# Reshaping a nanobody against a Salinibacterium OB-fold protein

The target is a Zn-ribbon domain-containing OB-fold protein from an unclassified Salinibacterium, possibly just one domain of it. The binder is a 120-residue nanobody. All structures and outcomes here come from a structural model, so they are plausible predictions that no experiment has checked.

Target sequence: MNHPVVIRDAASSDFFEALSRDVFLLTRDRETGRVLDVQETPHMDPDRIEQFAASGYATVVSSSIIHIRGAGGVPSRDFVGIVRLDEGPWWWTRFGEVDSLLPEGARMRVAFDKSSVDRGGEVIPFFVPRIP

Starting nanobody: QVQLQESGGGLVQAGGSLRLSCAASGSLSGVVMLGWYRQAPGKEREFVAGIFPDGKTVYADSVKGRFTISRDNDTVYLQMNSLKPEDTAVYYCAAIHFGGILGADSYFYWGQGTQVTVSS

Modelled complex:
């Protein structure tokens, strides 16, 4: 996968630590059980939220292809889009192991891209078709 | 870096229409979705609409059929029809960078927001 080297911050430290163990970590409201999306988490009272390991399953909301030129002018395609996690929130993601646009409703599972670890980068989540 | 500047907010009667604009400037390299979020008083910021570079659009369920996102070069528009009092919010233009999509806010660029108020 082609992605920049990611540097964690204090707010994302637990998330990336869990990814290093193949765990997709989410945050939920302790009282209601509502799972927060990524834009909500930095703004919630820490005493009101708790982290948990997500199932890793999701359903495609939308997908698109972005076309970029790599080093040396070689064309490349990235499949990107939005899934709805089984836990509720939308998640903006790359898609892997696909040759064409994914239809809305396609079932997906999280995978972990470790290609940057030897360069000091983080493990990065992405979504692939679920194979029963 | 991406700079985003919203305009077009204001006061409108329920059932009316309003068009928001967002001028994007700076480097758009790696920006894969431009869109709109909104935040009502006392609520969390929520997704409204987005447009991908290939022109594909996506909408929150609460605005489907009423709002239309479009793009002309580096300007993004949100046409808002059939406005309801619950659409009252600060509307933010957003640019989303998908280079290693991660869930951290460092991959979202935000404008300063424009107020939309829908009176009943």
């Amino acid at each position: 996968m082609n992605h920049p080297v990611v540097i964690r911050d204090a707010a994302s430290s637990d998330f990336f630590e869990a990814l290093s163990r193949d765990v997709f970590l989410l945050t939920r409201d302790r009282e209601t059980g509502r799972v927060l999306d990524v834009q909500e988490t930095p703004h919630m009272d820490p005493d009101r939220i708790e982290q948990f390991a997500a199932s890793g399953y999701a359903t495609v909301v939308s997908s698109s292809i972005i076309h970029i030129r790599g080093a040396g002018g070689v064309p490349s395609r990235d499949f990107v889009g939005i899934v709805r996690l089984d836990e509720g929130p939308w998640w903006w993601t790359r898609f892997g192991e696909v040759d064409s646009l994914l239809p809305e409703g396609a079932r997906m599972r999280v995978a972990f891209d470790k290609s940057s670890v030897d360069r000091g980068g983080e493990v990065i989540p992405f979504f692939v078709p679920r194979i029963p | 870096q991406v700079q985003l500047q919203e305009s077009g907010g204001g006061l409108v009667q329920a059932g009316g229409s309003l068009r928001l604009s967002c001028a994007a400037s700076g480097s758009l390299s790696g920006v894969v979705m431009l869109g709109w979020y909104r935040q009502a008083p006392g609520k969390e910021r929520e997704f409204v609409a987005g447009i991908f570079p290939d022109g594909k659009t996506v909408y929150a369920d609460s605005v489907k059929g009423r709002f239309t996102i479009s793009r002309d070069n580096d300007t993004v528009y949100l046409q808002m029809n059939s406005l309801k009092p619950e659409d009252t919010a600060v509307y933010y233009c957003a640019a989303i960078h998908f280079g290693g999509i991660l869930g951290a806010d460092s991959y979202f660029y935000w404008g300063q927001g424009t107020q939309v108020t829908v009176s009943s």

Residues are numbered sequentially along each chain, without antibody-specific numbering.

The starting design lies across the target's strands. The binder's M33, F47, I96 and I101 gather around target W92, while CDR2 covers target S63, S64, I66, G81, I82 and W90. CDR3 also reaches target V6, Q39, V80 and I124. Each mutant is built on, and compared with, the parent sequence, meaning the best design so far.

## Mutant 1: P53->R/Y107->F/F108->G

With P53->R/Y107->F/F108->G, predicted binding deteriorates sharply. In the parent, the binder's P53 in CDR2 rests on target I66. In CDR3, F108 meets target Q39 and Y107 grazes target V6. The mutant has no reliable pose, so its contacts cannot be read. Losing the F108 ring or replacing proline with a long, charged arginine could each be costly, but the causes cannot be separated.

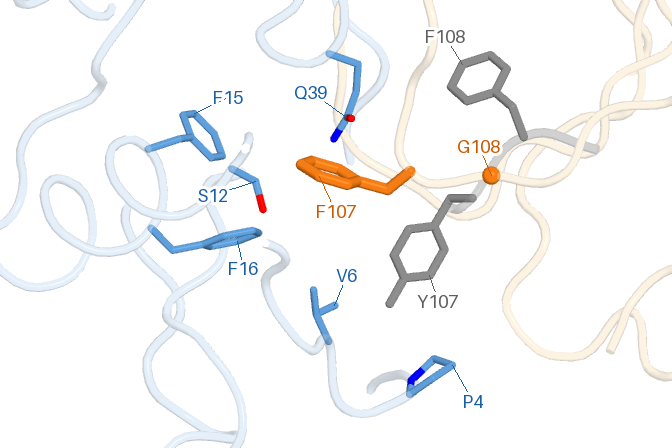
Y107->F and F108->G with target V6, F16 and Q39, showing old side chains in gray, new ones in orange and target residues in blue. Throughout, dashed lines are the polar contacts of just the one model drawn; the text goes by what most predictions agree on, which may be fewer bonds.

## Mutant 2: D105->F

The D105->F variant is predicted to bind better than the parent. The CDR3 aspartate only brushes target Q39 and P42, whereas phenylalanine settles against target S12 and V38. The binder's F98 also picks up target I68. A large nonpolar ring probably suits this helical patch because it can bury surface without burying a charge. F105 is carried forward.

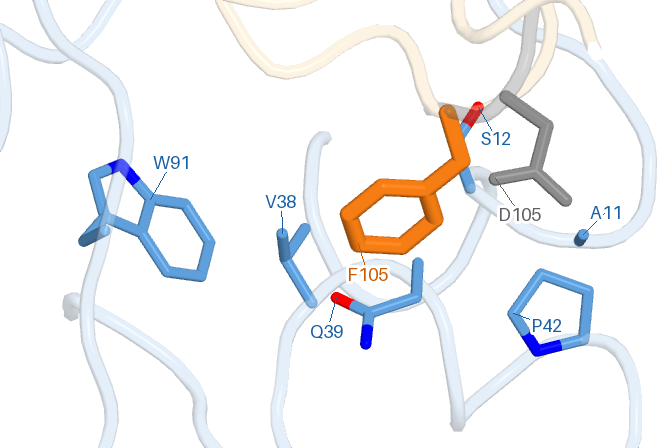
D105->F with target S12, V38, Q39 and P42.

## Mutant 3: M33->Y/I101->P/L102->P

M33->Y/I101->P/L102->P brings a large predicted loss of affinity. Tyrosine in CDR1 keeps methionine's contact with target W92, but neither CDR3 proline holds on to the target. I101 had touched target V80, W92, T93 and R94, and L102 had reached target H3, V6 and I124. The pose moves, and the binder's V58 and F98 lose contacts too. Consecutive prolines may distort the loop, though no single mutation is isolated.

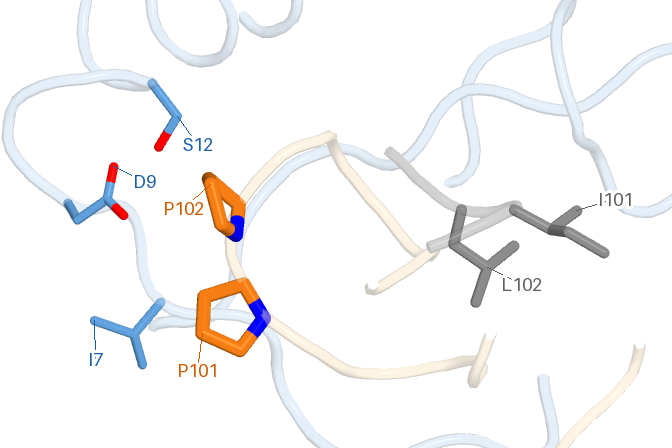
I101->P and L102->P with target I7, D9 and S12, the old binder overlaid on the new pose.

## Mutant 4: V32->I

Against the parent, V32->I likely ties on binding. The longer CDR1 side chain keeps target I66 and extends to target V80. There is apparently room for another methylene, but the added contact brings no clear benefit, and V32 stays.

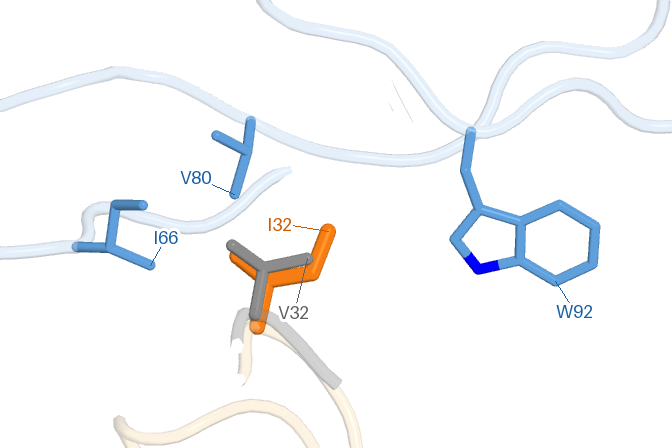
V32->I with target I66, V80 and W92.

## Mutant 5: V58->A

V58->A is predicted to hinder binding. This CDR2 valine sits against target S62, I82 and W90, while alanine only skims the last two. The branched side chain probably fills a hydrophobic space that a lone methyl leaves open. A new contact between the binder's A104 and target V6 does not make up for it.

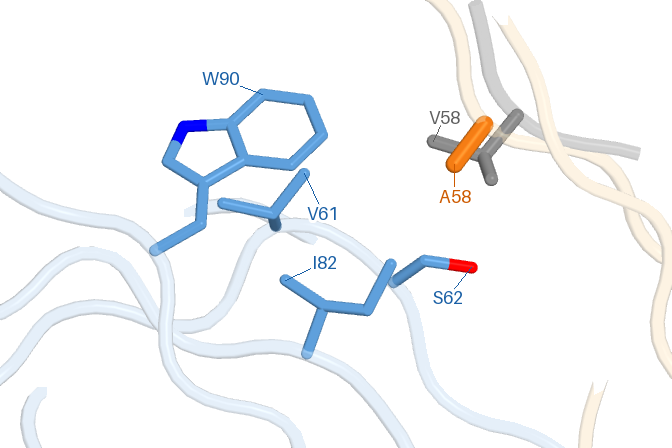
V58->A with target S62, I82 and W90.

## Mutant 6: F52->W

F52->W likely makes the nanobody a tighter binder. Tryptophan keeps this CDR2 position's contacts with target S64, V80 and G81, adds target I82 and hydrogen-bonds to target S62. Its broader ring and NH donor seem well matched to a surface that mixes serines with nonpolar residues. The pose also adjusts, moving the binder's F98 from target H3, I66 and I68 to W92, T93 and R94. W52 joins the parent.

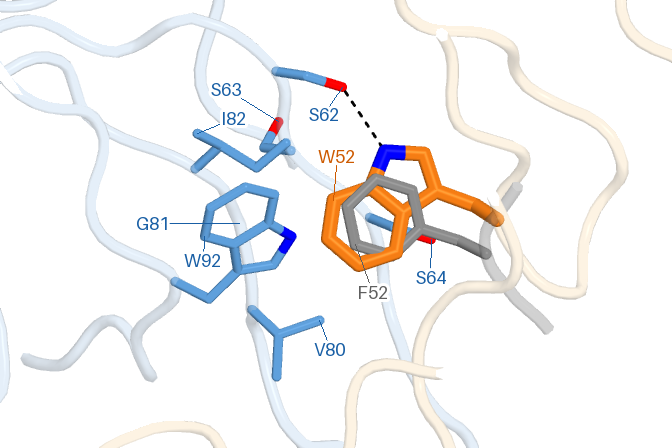
F52->W with target S62, S64, V80, G81 and I82.

## Mutant 7: W52->S/V58->T

With W52->S/V58->T, modelled binding falls steeply. In CDR2, serine hydrogen-bonds to target S64 but gives up everything the tryptophan ring covered. Threonine keeps target I82 and W90 and hydrogen-bonds to target S62. The pose shifts, and the binder's Y37 gains a hydrogen bond to target W92. These polar contacts apparently cannot replace the buried ring, although threonine may share the blame.

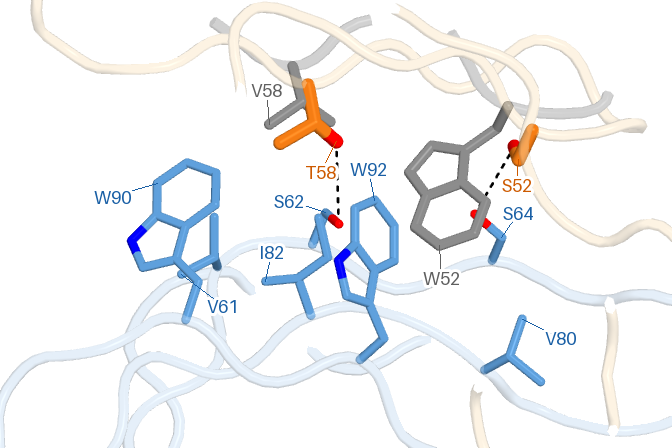
W52->S and V58->T with target S62, S64, V80, I82 and W90.

## Mutant 8: Y59->L

Predicted binding by the Y59->L variant resembles the parent's. This CDR2 tyrosine has only a glancing contact with target W90, and leucine has no lasting one. Unlike its neighbor V58, it seems to contribute little. The parent is unchanged.

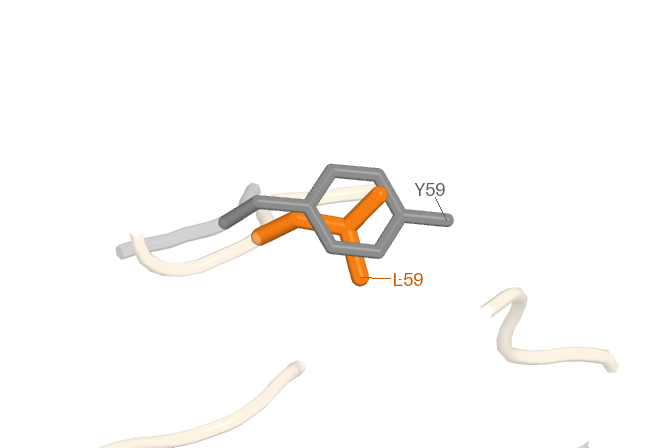
Y59->L, with no target residue near enough to draw.

## Mutant 9: S29->F/Y59->G

S29->F/Y59->G probably does little to affinity. In CDR1, S29 has no regular partner and phenylalanine merely brushes target R69. G59 remains at the edge of target W90. The pose moves and the binder's F98 swings back toward target I66 and I68, with no net gain. Both mutated positions look peripheral, and neither change is kept.

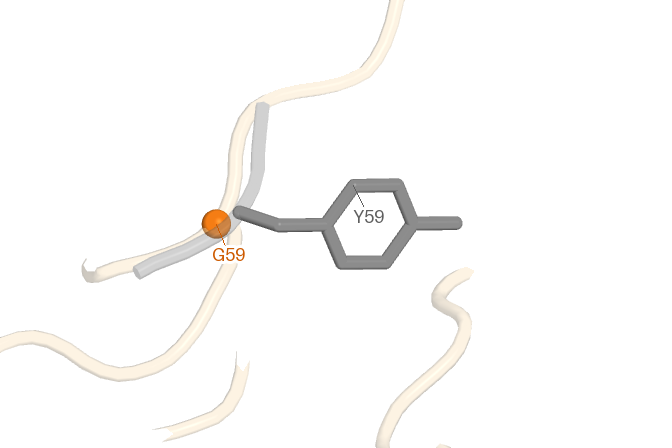
Y59->G, with no target residue within drawing range.

## Mutant 10: L102->K

L102->K likely draws level with the parent on binding. By now this CDR3 leucine only grazes target I124, and lysine finds no stable partner. The charge can presumably stay in solvent. This hints that lost leucine contacts were not the main problem in mutant 3, although the pose has changed since then. L102 stays.

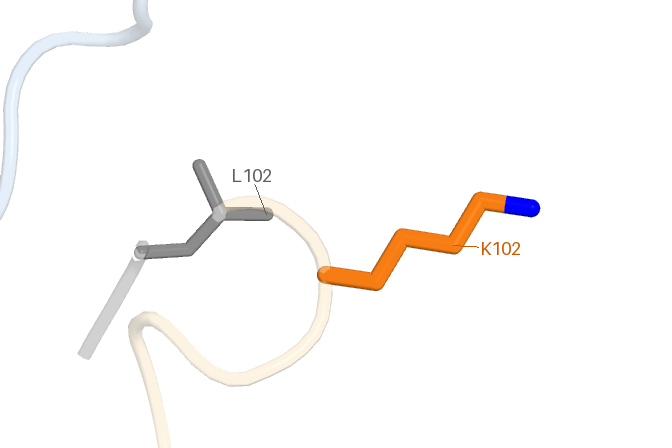
L102->K, with the old binder overlaid on the new pose and no target residue close enough to show.

## Mutant 11: W52->F/F98->L/A104->L

W52->F/F98->L/A104->L is predicted to be binding-neutral. F52 loses the hydrogen bond to target S62 but covers the same remaining residues. In CDR3, L98 lets go of target V80 and W92, keeps T93 and R94, and adds a backbone hydrogen bond to R94. L104 trades target F16 and P125 for V38 as the pose shifts. Since tryptophan beat phenylalanine in mutant 6, the CDR3 changes may be offsetting a loss. The parent stands.

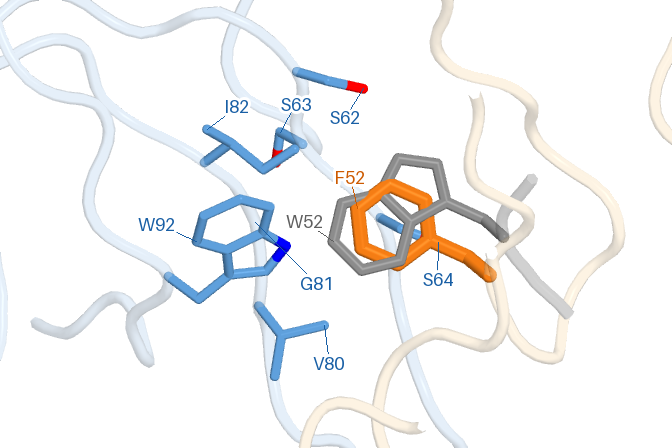
W52->F with target S62, S64, V80, G81 and I82.

## Mutant 12: S27->Y

S27->Y likely leaves the binder neither tighter nor looser. Neither residue engages the target consistently from this CDR1 position, so the added ring has little to bury. The pose shifts and the binder's A104 leaves target F16, at no evident cost. S27 is retained.

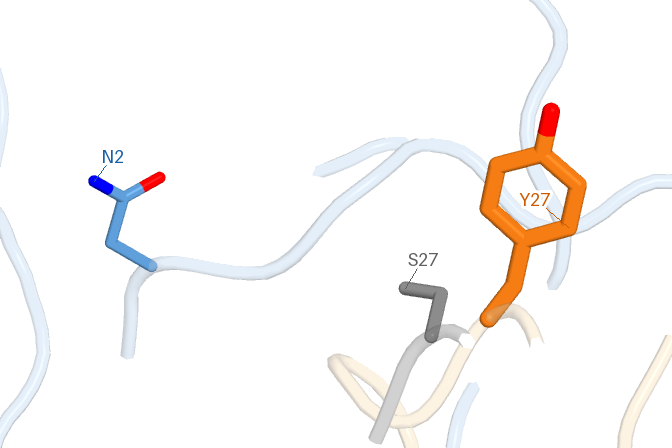
S27->Y with target N2.

## Mutant 13: K56->R/G100->V

With K56->R/G100->V, predicted binding improves. In CDR2, lysine's hydrogen bond to the backbone of target S63 gives way to arginine lying against target L101. In CDR3, valine reaches target W92, where glycine had no steady contact. The pose changes, with the binder's F98 leaving W92 and moving toward target H3 and I66. Both new side chains plausibly bury more nonpolar surface, so neither gets sole credit. Both are carried forward.

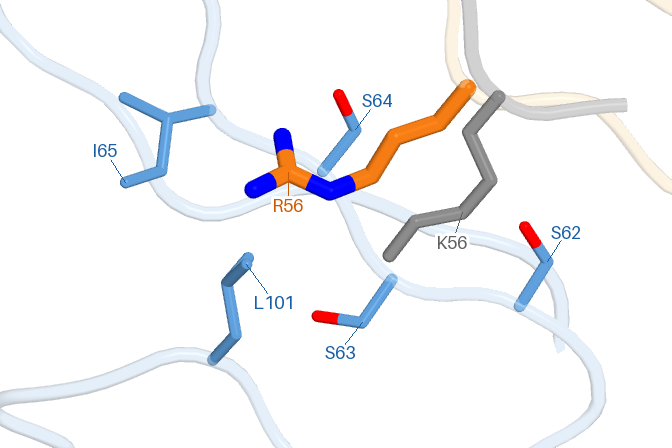
K56->R with target S63, S64 and L101.

## Mutant 14: V100->F/F105->I

Predicted binding by the V100->F/F105->I variant trails the parent's. Within CDR3, F100 keeps target W92 and adds V38 and Q39. I105, however, retains only target V38, losing the F15, T41 and W91 contacts of the ring it replaces. The binder's Y37, S106 and F108 also lose partners. Shrinking position 105 fits the lesson of mutant 2, but crowding by F100 is another possible cause.

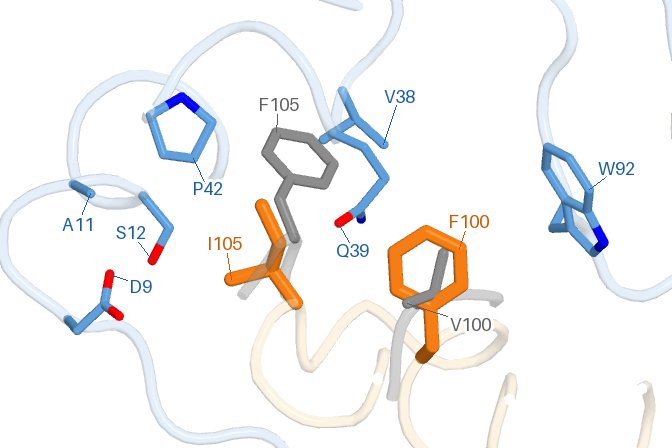
V100->F and F105->I with target S12, V38, Q39 and W92.

## Mutant 15: S106->E

S106->E probably makes no difference to affinity. The CDR3 serine hydrogen-bonds to target D9, and glutamate gives that up without finding another partner. An exposed hydrogen bond may be worth little when water can replace it. The mutation is not adopted here.

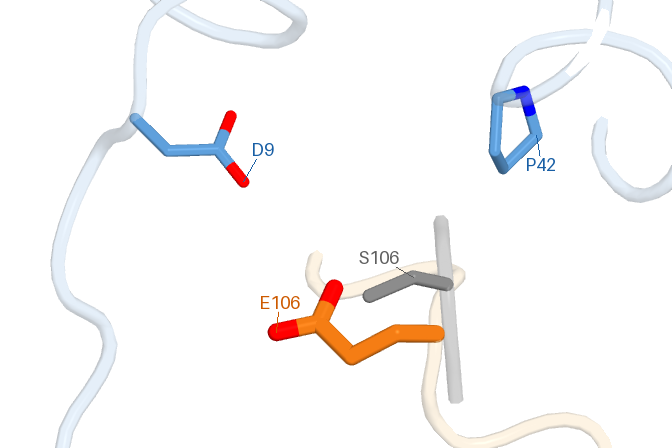
S106->E with target D9 and P42.

## Mutant 16: P53->V/A104->L/S106->E

Against the parent, P53->V/A104->L/S106->E likely wins on binding. In CDR3, A104 only skims target S12 and F16, whereas leucine nestles against V6 and F16. E106 touches target A11 but sits near the like-charged D9. In CDR2, V53 touches target I66 more lightly than proline did, while the binder's neighboring D54 gains a hydrogen bond to the backbone of target I65.

S106->E was neutral alone, which points toward better hydrophobic filling by L104 or a more accommodating backbone at V53. Neither is isolated, and L104 was also part of the tie in mutant 11. All three mutations are kept.

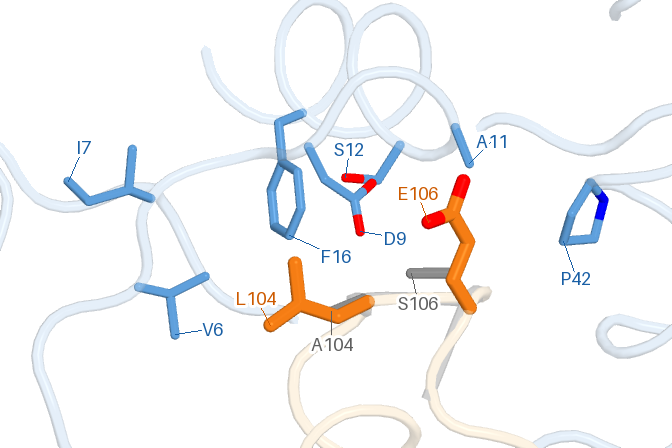
A104->L and S106->E with target V6, D9, A11 and F16.

## The final design

Mutant 16 is the best design overall, with a confidently modelled interface and far better predicted binding than the start. It carries F52->W/P53->V/K56->R/G100->V/A104->L/D105->F/S106->E.

Final sequence: QVQLQESGGGLVQAGGSLRLSCAASGSLSGVVMLGWYRQAPGKEREFVAGIWVDGRTVYADSVKGRFTISRDNDTVYLQMNSLKPEDTAVYYCAAIHFGVILGLFEYFYWGQGTQVTVSS

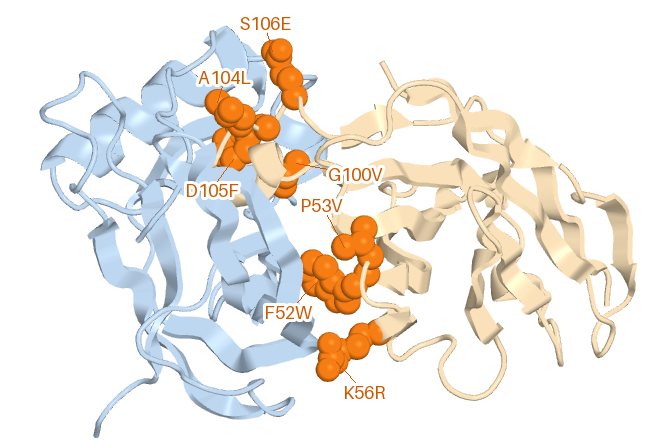
The whole final complex, with the target in pale blue, the binder in pale orange and side chains that differ from the start as orange spheres.

## What this target wants

The predictions favor broad nonpolar coverage of the target's strands. Target W92 is the hub, surrounded by the binder's M33, F47, I96, V100, I101 and F108, though their individual contributions are untested. The clearest preferences in CDR2 are a large aromatic at 52, best a tryptophan that can hydrogen-bond to target S62, and valine over alanine at 58, against target W90.

On the helical side, the model favors phenylalanine at binder position 105, against target F15, V38 and W91. L104 beside target V6 and F16 is supported only in combination, as are V53, R56 and V100. Binder positions 27, 29, 32, 59, 102 and 106 tolerate the substitutions tried, prolines aside, with no clear gain of their own.

The predictions argue against shrinking the side chains at 52, 58 and 105, or trading buried surface for small polar groups. Consecutive prolines at 101 and 102, arginine at 53 and glycine at 108 also call for caution, since each appears only in a combination predicted to bind much worse.